The target is a tetratricopeptide repeat-containing protein from Chitinophaga.

Target sequence: MELNLEYNQAIRLLDAGREEEALLLLEKVLLTSIQNNDQVHVVRASVVLGEYFFNIGDGDAAGRHLERAIEAILTDDEAEELDFELNQARELLNNL

Starting nanobody, numbered sequentially along the chain: QVQLQESGGGLVEAGGSLRLSCLGSGLDLSRGGNGWFRQAPGKEREFVASINRGEDYINYADSVKGRFTISRDNAKNTVYLQMSSLKPEDTAVYYCAGIDEDYEQVWGQGTQVTVSS

Folding the sequences together gives this model.
Amino acid sequence: MELNLEYNQAIRLLDAGREEEALLLLEKVLLTSIQNNDQVHVVRASVVLGEYFFNIGDGDAAGRHLERAIEAILTDDEAEELDFELNQARELLNNL
Amino acid sequence: QVQLQESGGGLVEAGGSLRLSCLGSGLDLSRGGNGWFRQAPGKEREFVASINRGEDYINYADSVKGRFTISRDNAKNTVYLQMSSLKPEDTAVYYCAGIDEDYEQVWGQGTQVTVSS
Repeated sequence: MELNLEYNQAIRLLDAGREEEALLLLEKVLLTSIQNNDQVHVVRASVVLGEYFFNIGDGDAAGRHLERAIEAILTDDEAEELDFELNQARELLNNL
Repeated sequence: QVQLQESGGGLVEAGGSLRLSCLGSGLDLSRGGNGWFRQAPGKEREFVASINRGEDYINYADSVKGRFTISRDNAKNTVYLQMSSLKPEDTAVYYCAGIDEDYEQVWGQGTQVTVSS
């Protein structure tokens, strides 16, 4: 619950151009989701971070984050929920 | 074509131990995360354990923590699930999961584990 709210806030910060604040919050979401075994937010945060670094031309950072997303082992329900994010990650990885 | 082959299942008494193996016969298990799931009769497939590519992030379902250990032997292209202190509620078909070259999750065919009281 808290992770979903923090993730949504990070997205709003990115939309507002407040990139440094967004990245710090996304890193917090990522680390907390790993500690809590919240695969949904591991993938969601990783794809947003990966896309961010892809768009600024940092292919090494983009690759690390995107690979974390597509390497996640998910339940069927989680994979269905994350279908859009996983397809985005695959597409971005193929363009690196 | 078979990409993952589970083995090591069988009948065991409560309190006993088994080690499941998952051979990556059609894919390289070291290139992605790996996991174990299980499905008991009449229930949905549930998560048991996972290990990431770097092996520095390992997760377990609460019901198996302290009793089960996931590991990977990259030289043998094999993922293991060491099960100890087995209980009748651990009875299920156990499935191995991996990530293929197209970054999609794939499943093995399953191995039956039956824990008798």

All structures and binding effects described here are inferred by computation, not observed.

## Variant 1: positions 32 and 105

With tyrosine in place of the binder's Gly32 and phenylalanine in place of Gln105, the variant comes out far behind the starting design in the prediction. The model cannot place it reliably on the target. In CDR1, Gly32 only grazed target Glu71, while in CDR3, Gln105 lay against target Ile73 and hydrogen-bonded to the backbone of Leu74. Phenylalanine's side chain cannot make that bond, but either edit could be responsible. The starting design remains the template, the best so far, on which each variant is built.

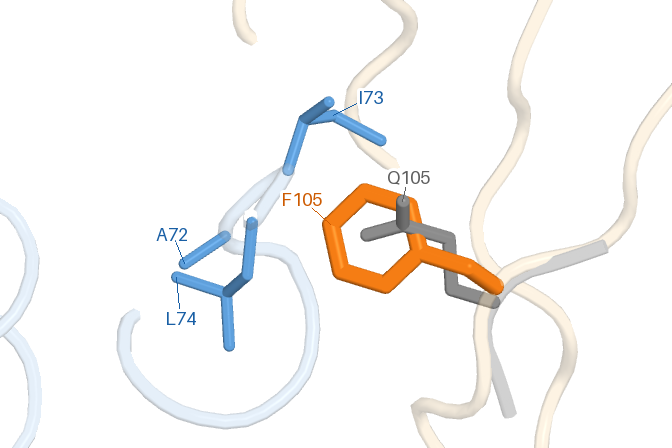
Phenylalanine (orange) in place of Gln105 (gray), overlaid on the template's pose, with target Ala72, Ile73 and Leu74 (blue). The close-ups each come from a single predicted structure, whose polar contacts are dashed; the text goes by what most predictions agree on, which may be fewer bonds.

## Variant 2: positions 97 and 103

Valine in place of Ala97 and leucine in place of Tyr103, both in CDR3, make the binder far less likely to bind, by the model. No dependable pose emerges. Ala97 rested on target Ile73, and Tyr103 covered target Ile70, Arg90 and Leu93, with a backbone hydrogen bond to Arg90. Both replacements are branched and may fit poorly, though their effects cannot be separated.

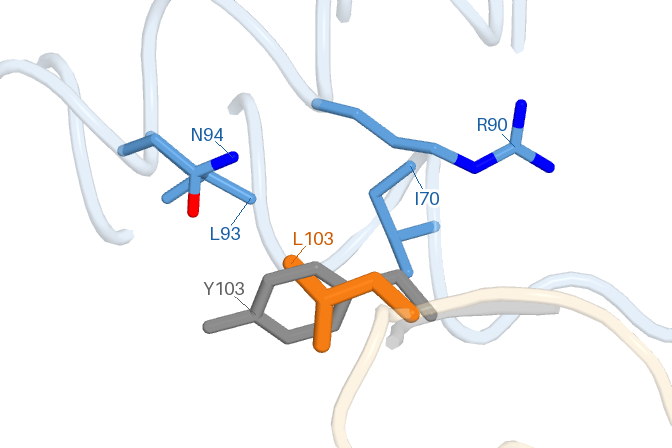
Leucine in place of Tyr103, with target Ile70, Arg90, Leu93 and Asn94.

## Variant 3: position 32

Lysine in place of Gly32 comes out far behind in the prediction. A positive charge beside target Glu71 looks attractive, yet the model finds no convincing arrangement of the complex. Glycine's faint contact does not explain this result.

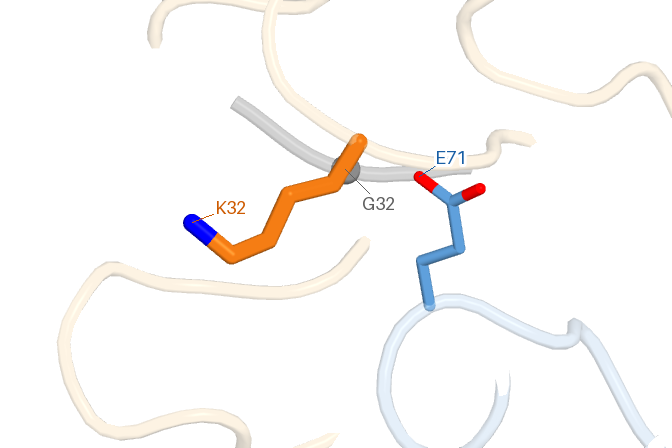
Lysine in place of Gly32, with target Glu71.

## Variant 4: positions 32 and 105

This variant has tyrosine in place of Gly32 and valine in place of Gln105, and by the model it is much less likely to bind. Its placement is again uncertain. Valine could suit the hydrophobic target Ile73, but it has no amide to bond with the Leu74 backbone. The accompanying tyrosine leaves the cause open.

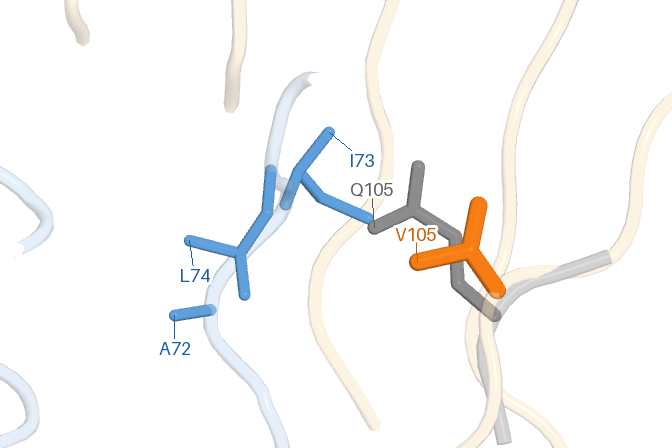
Valine in place of Gln105, overlaid on the template's pose, with target Ala72, Ile73 and Leu74.

## Variant 5: positions 57 and 105

Putting leucine in place of Tyr57 and methionine in place of Gln105 leaves the variant far behind in the prediction. It has no reliable pose. The CDR2 edit removes a ring that sat against target Ile34, while methionine offers roughly glutamine's reach without its hydrogen-bond donor. Either loss may matter.

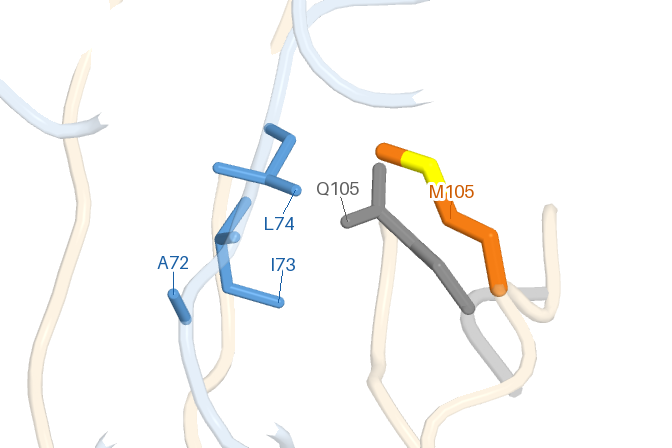
Methionine in place of Gln105, overlaid on the template's pose, with target Ala72, Ile73 and Leu74.

## Variant 6: position 32

Tyrosine in place of Gly32, now alone, comes out ahead in the prediction. Where glycine hardly reached the target, the ring lies against Glu67, Ile70 and Glu71, plausibly covering exposed helix surface. Binder Gly33 gains a backbone hydrogen bond to Glu71, although Ala97 loses contact with target Ile73.

This result points to the loss of Gln105 as the likely trouble in variants 1 and 4. Tyr32 joins the template.

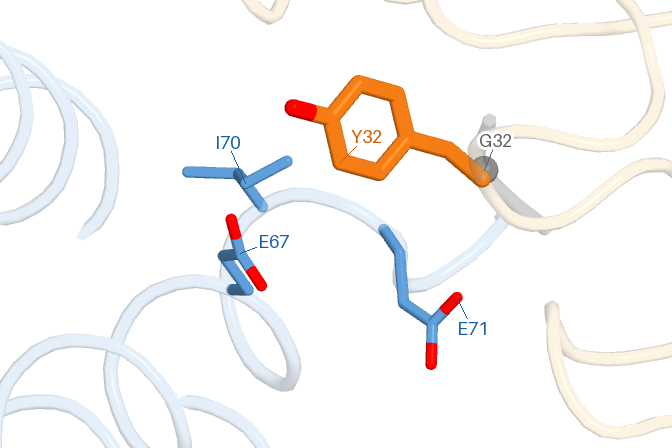
Tyrosine in place of Gly32, with target Glu67, Ile70 and Glu71.

## Variant 7: position 56

With serine in place of Asp56 in CDR2, the binder is less likely to bind, by the model. Neither residue touches the target consistently, so the contacts offer no explanation. The template keeps Asp56.

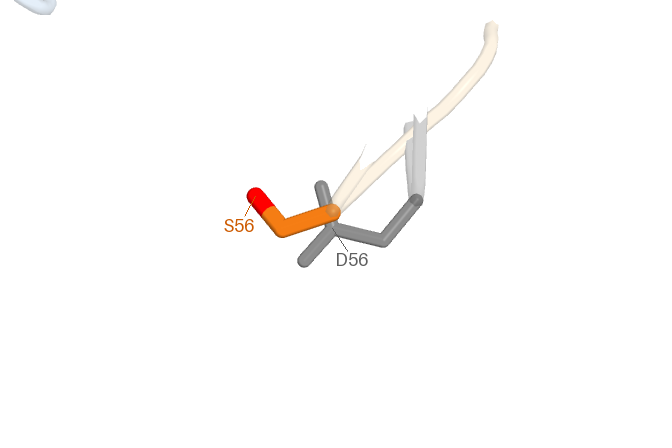
Serine in place of Asp56, with no target residue near enough to draw.

## Variant 8: position 103

Arginine in place of Tyr103 comes out behind in the prediction. It keeps the contacts with target Ile70, Arg90 and Leu93 and the backbone bond to Arg90, and adds a hydrogen bond to Asn94. However, binder Gly33 loses a backbone bond to target Glu71, and binder Ile99 stops packing against that residue. A positive charge may sit poorly on a largely hydrophobic patch beside Arg90. A new bond has to be weighed against losses elsewhere.

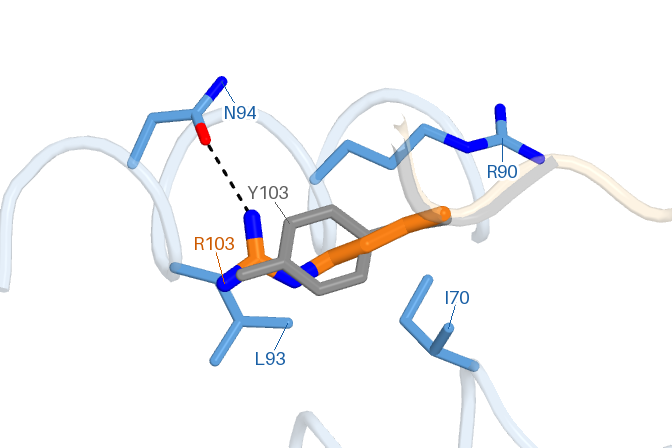
Arginine in place of Tyr103, with target Ile70, Arg90, Leu93 and Asn94.

## Variant 9: position 104

Isoleucine in place of Glu104 in CDR3 makes the variant far less likely to bind, by the model. Glutamate only brushed target Arg90, yet with isoleucine no trustworthy pose remains. Branching next to the backbone might disturb the loop, but the contacts cannot establish this.

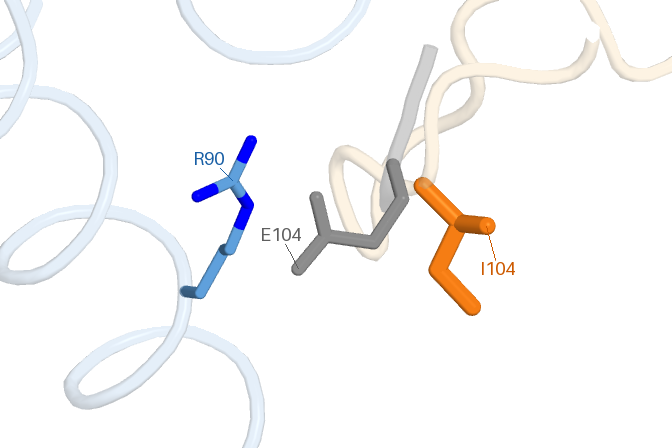
Isoleucine in place of Glu104, overlaid on the template's pose, with target Arg90.

## Variant 10: position 52

Glycine in place of Asn52 puts the variant far behind in the prediction. The model no longer settles on a binding position. Asn52 made only marginal contact with target Glu71, so its value may lie in shaping CDR2, which glycine could loosen.

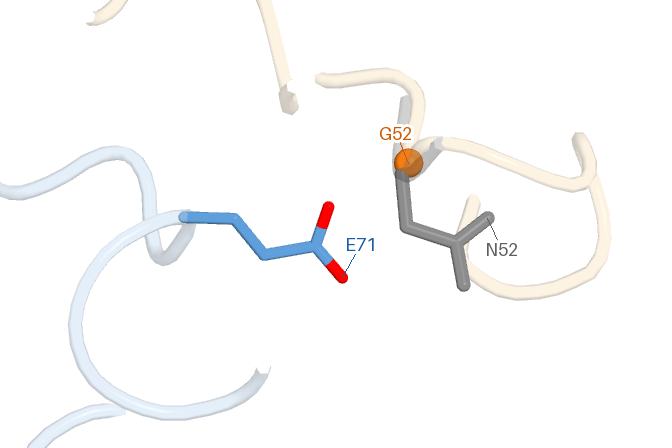
Glycine in place of Asn52, overlaid on the template's pose, with target Glu71.

## Variant 11: position 104

With tyrosine in place of Glu104, the variant is more likely to bind, by the model. A glancing contact with target Arg90 becomes real packing. Aromatic rings can lie favorably against arginine's chain and flat charged group. Given the isoleucine result, the ring probably offers something beyond hydrophobicity. Tyr104 joins Tyr32 in the template.

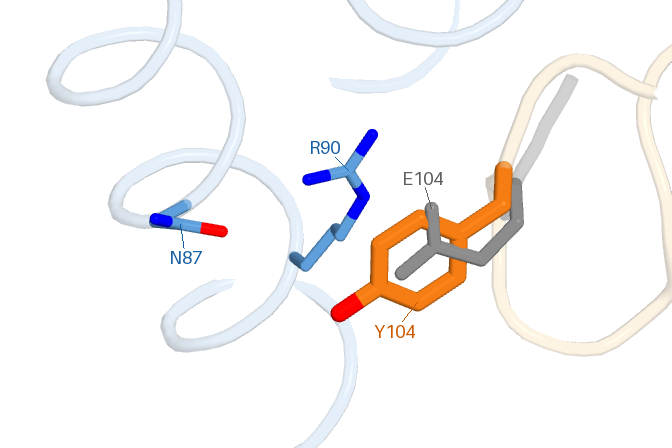
Tyrosine in place of Glu104, with target Asn87 and Arg90.

## Variant 12: position 59

Glycine in place of Asn59 in CDR2 comes out behind in the prediction. Asparagine both packed against and hydrogen-bonded to Asn37, in a target loop, whereas glycine scarcely reaches it. Losing that polar pairing and its packing is the likely cost, and Asn59 stays.

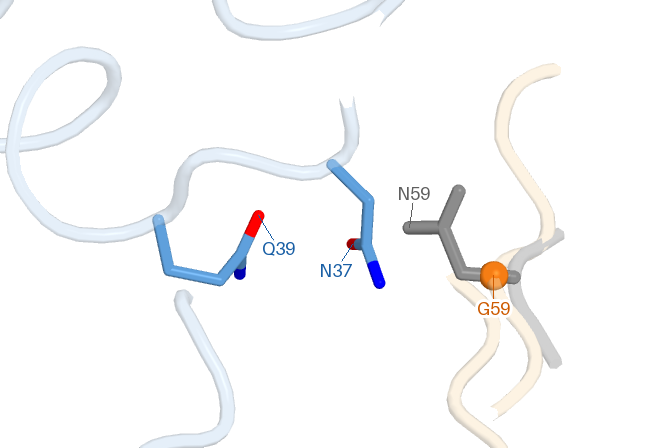
Glycine in place of Asn59, with target Asn37 and Gln39.

## Variant 13: position 98

A binder with lysine in place of Gly98 is much less likely to bind, by the model. Glycine had no lasting target contact, yet the variant cannot be docked with confidence. A long, charged side chain may crowd the base of CDR3, where neighboring Ile99 meets target Ile73, though the contacts alone do not show this.

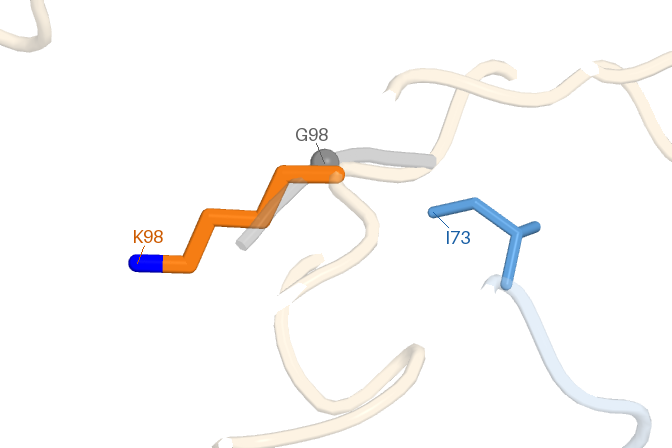
Lysine in place of Gly98, overlaid on the template's pose, with target Ile73.

## Variant 14: position 50

Threonine in place of Ser50 in CDR2 comes out behind in the prediction. Both residues rest against target Ile73, so no lost contact accounts for the difference. The extra methyl group may be awkward in an already snug spot, and Ser50 is retained.

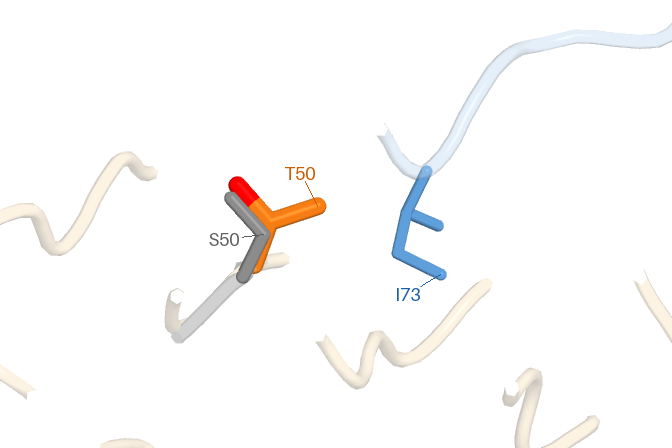
Threonine in place of Ser50, with target Ile73.

## Variant 15: positions 32 and 104

Arginine in place of Tyr32, together with arginine in place of Tyr104, falls far behind in the prediction. The pose becomes unreliable. One edit removes the ring from target Glu67, Ile70 and Glu71, and the other swaps the ring on target Arg90 for a like charge. The first echoes lysine's poor showing at position 32, but neither can be blamed alone.

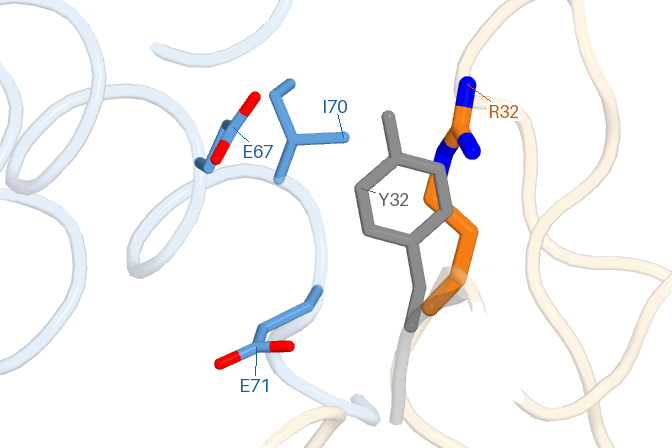
Arginine in place of Tyr32, with target Glu67, Ile70 and Glu71.

## Variant 16: positions 102 and 103

Serine in place of Asp102 and methionine in place of Tyr103 make the variant more likely to bind, by the model. Serine, like aspartate, only skims target Arg90. Methionine preserves the packing on target Ile70, Arg90 and Leu93 and the backbone bond to Arg90. Elsewhere, binder Arg31 gains a salt bridge to target Glu67, while binder Asn59 loses its hydrogen bond to Asn37.

Flexible, uncharged methionine may mold well to this patch, but the credit belongs to the pair. Both edits enter the template.

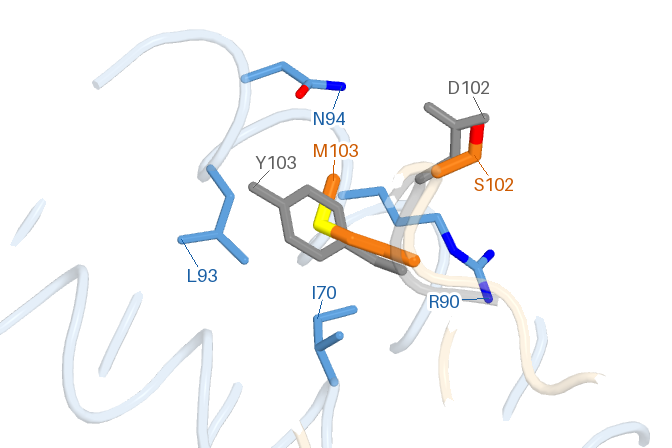
Methionine in place of Tyr103 and serine in place of Asp102, with target Ile70, Arg90, Leu93 and Asn94.

## Variant 17: position 104

Glutamate in place of Tyr104, restoring the original residue, comes out behind in the prediction. Packing on target Arg90 fades to a light touch, although binder Asn59 recovers its hydrogen bond to target Asn37. The reversal supports variant 11: here a ring appears to serve Arg90 better than an opposite charge does. Tyr104 stays.

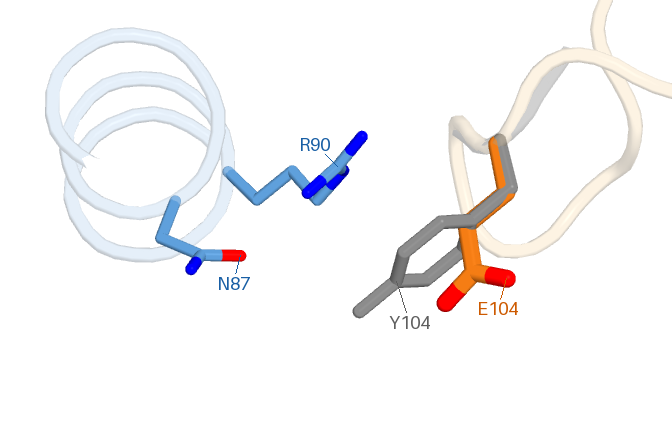
Glutamate in place of Tyr104, with target Asn87 and Arg90.

## What the predictions favor

The best design is variant 16, carrying Tyr32, Ser102, Met103 and Tyr104. It comes out far ahead of the starting design in the prediction, and its interface is modelled with confidence.

Final sequence: QVQLQESGGGLVEAGGSLRLSCLGSGLDLSRYGNGWFRQAPGKEREFVASINRGEDYINYADSVKGRFTISRDNAKNTVYLQMSSLKPEDTAVYYCAGIDESMYQVWGQGTQVTVSS

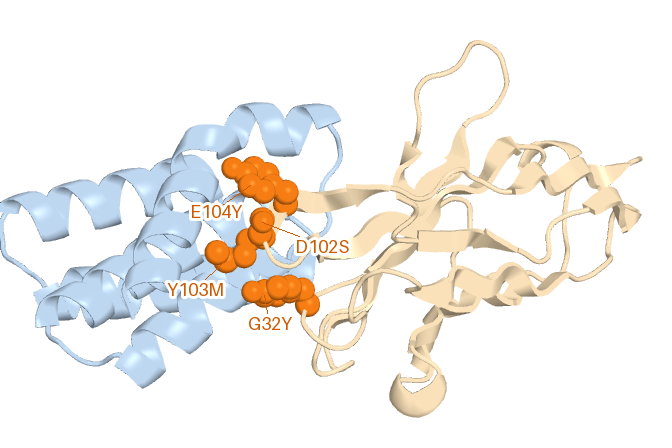
The final complex, with the target pale blue, the binder pale orange and the side chains that differ from the start as orange spheres.

The predictions favor close packing around the target loop bearing Ile73, supplied by binder Phe37, Ser50, Ile99 and Gln105. Position 50 does better with serine than threonine. Gln105 also bonds to the target's Leu74 backbone, and every variant with a hydrophobic replacement there fares badly, though each carries another edit.

On the target helix bearing Glu67, Ile70 and Glu71, the model favors tyrosine at binder position 32. Binder Arg31 and Arg53 form salt bridges to Glu67, and Gly33 and Arg53 make backbone hydrogen bonds with Glu71. The target patch of Ile70, Arg90 and Leu93 suits a long or aromatic uncharged residue at 103, best seen as methionine paired with Ser102, and Arg90 favors tyrosine at 104. At the edge, binder Tyr57 meets target Ile34 and Gln39, and Asn59 rests on Asn37. Binder Glu44 remains near the like-charged target Asp77, and no variant tests it.

The predictions argue against positive charge at binder positions 32, 98 and 103, isoleucine or glutamate at 104, and glycine at 52 or 59. They also favor keeping Asn52, Asp56 and Gly98, even though these residues make little or no contact with the target.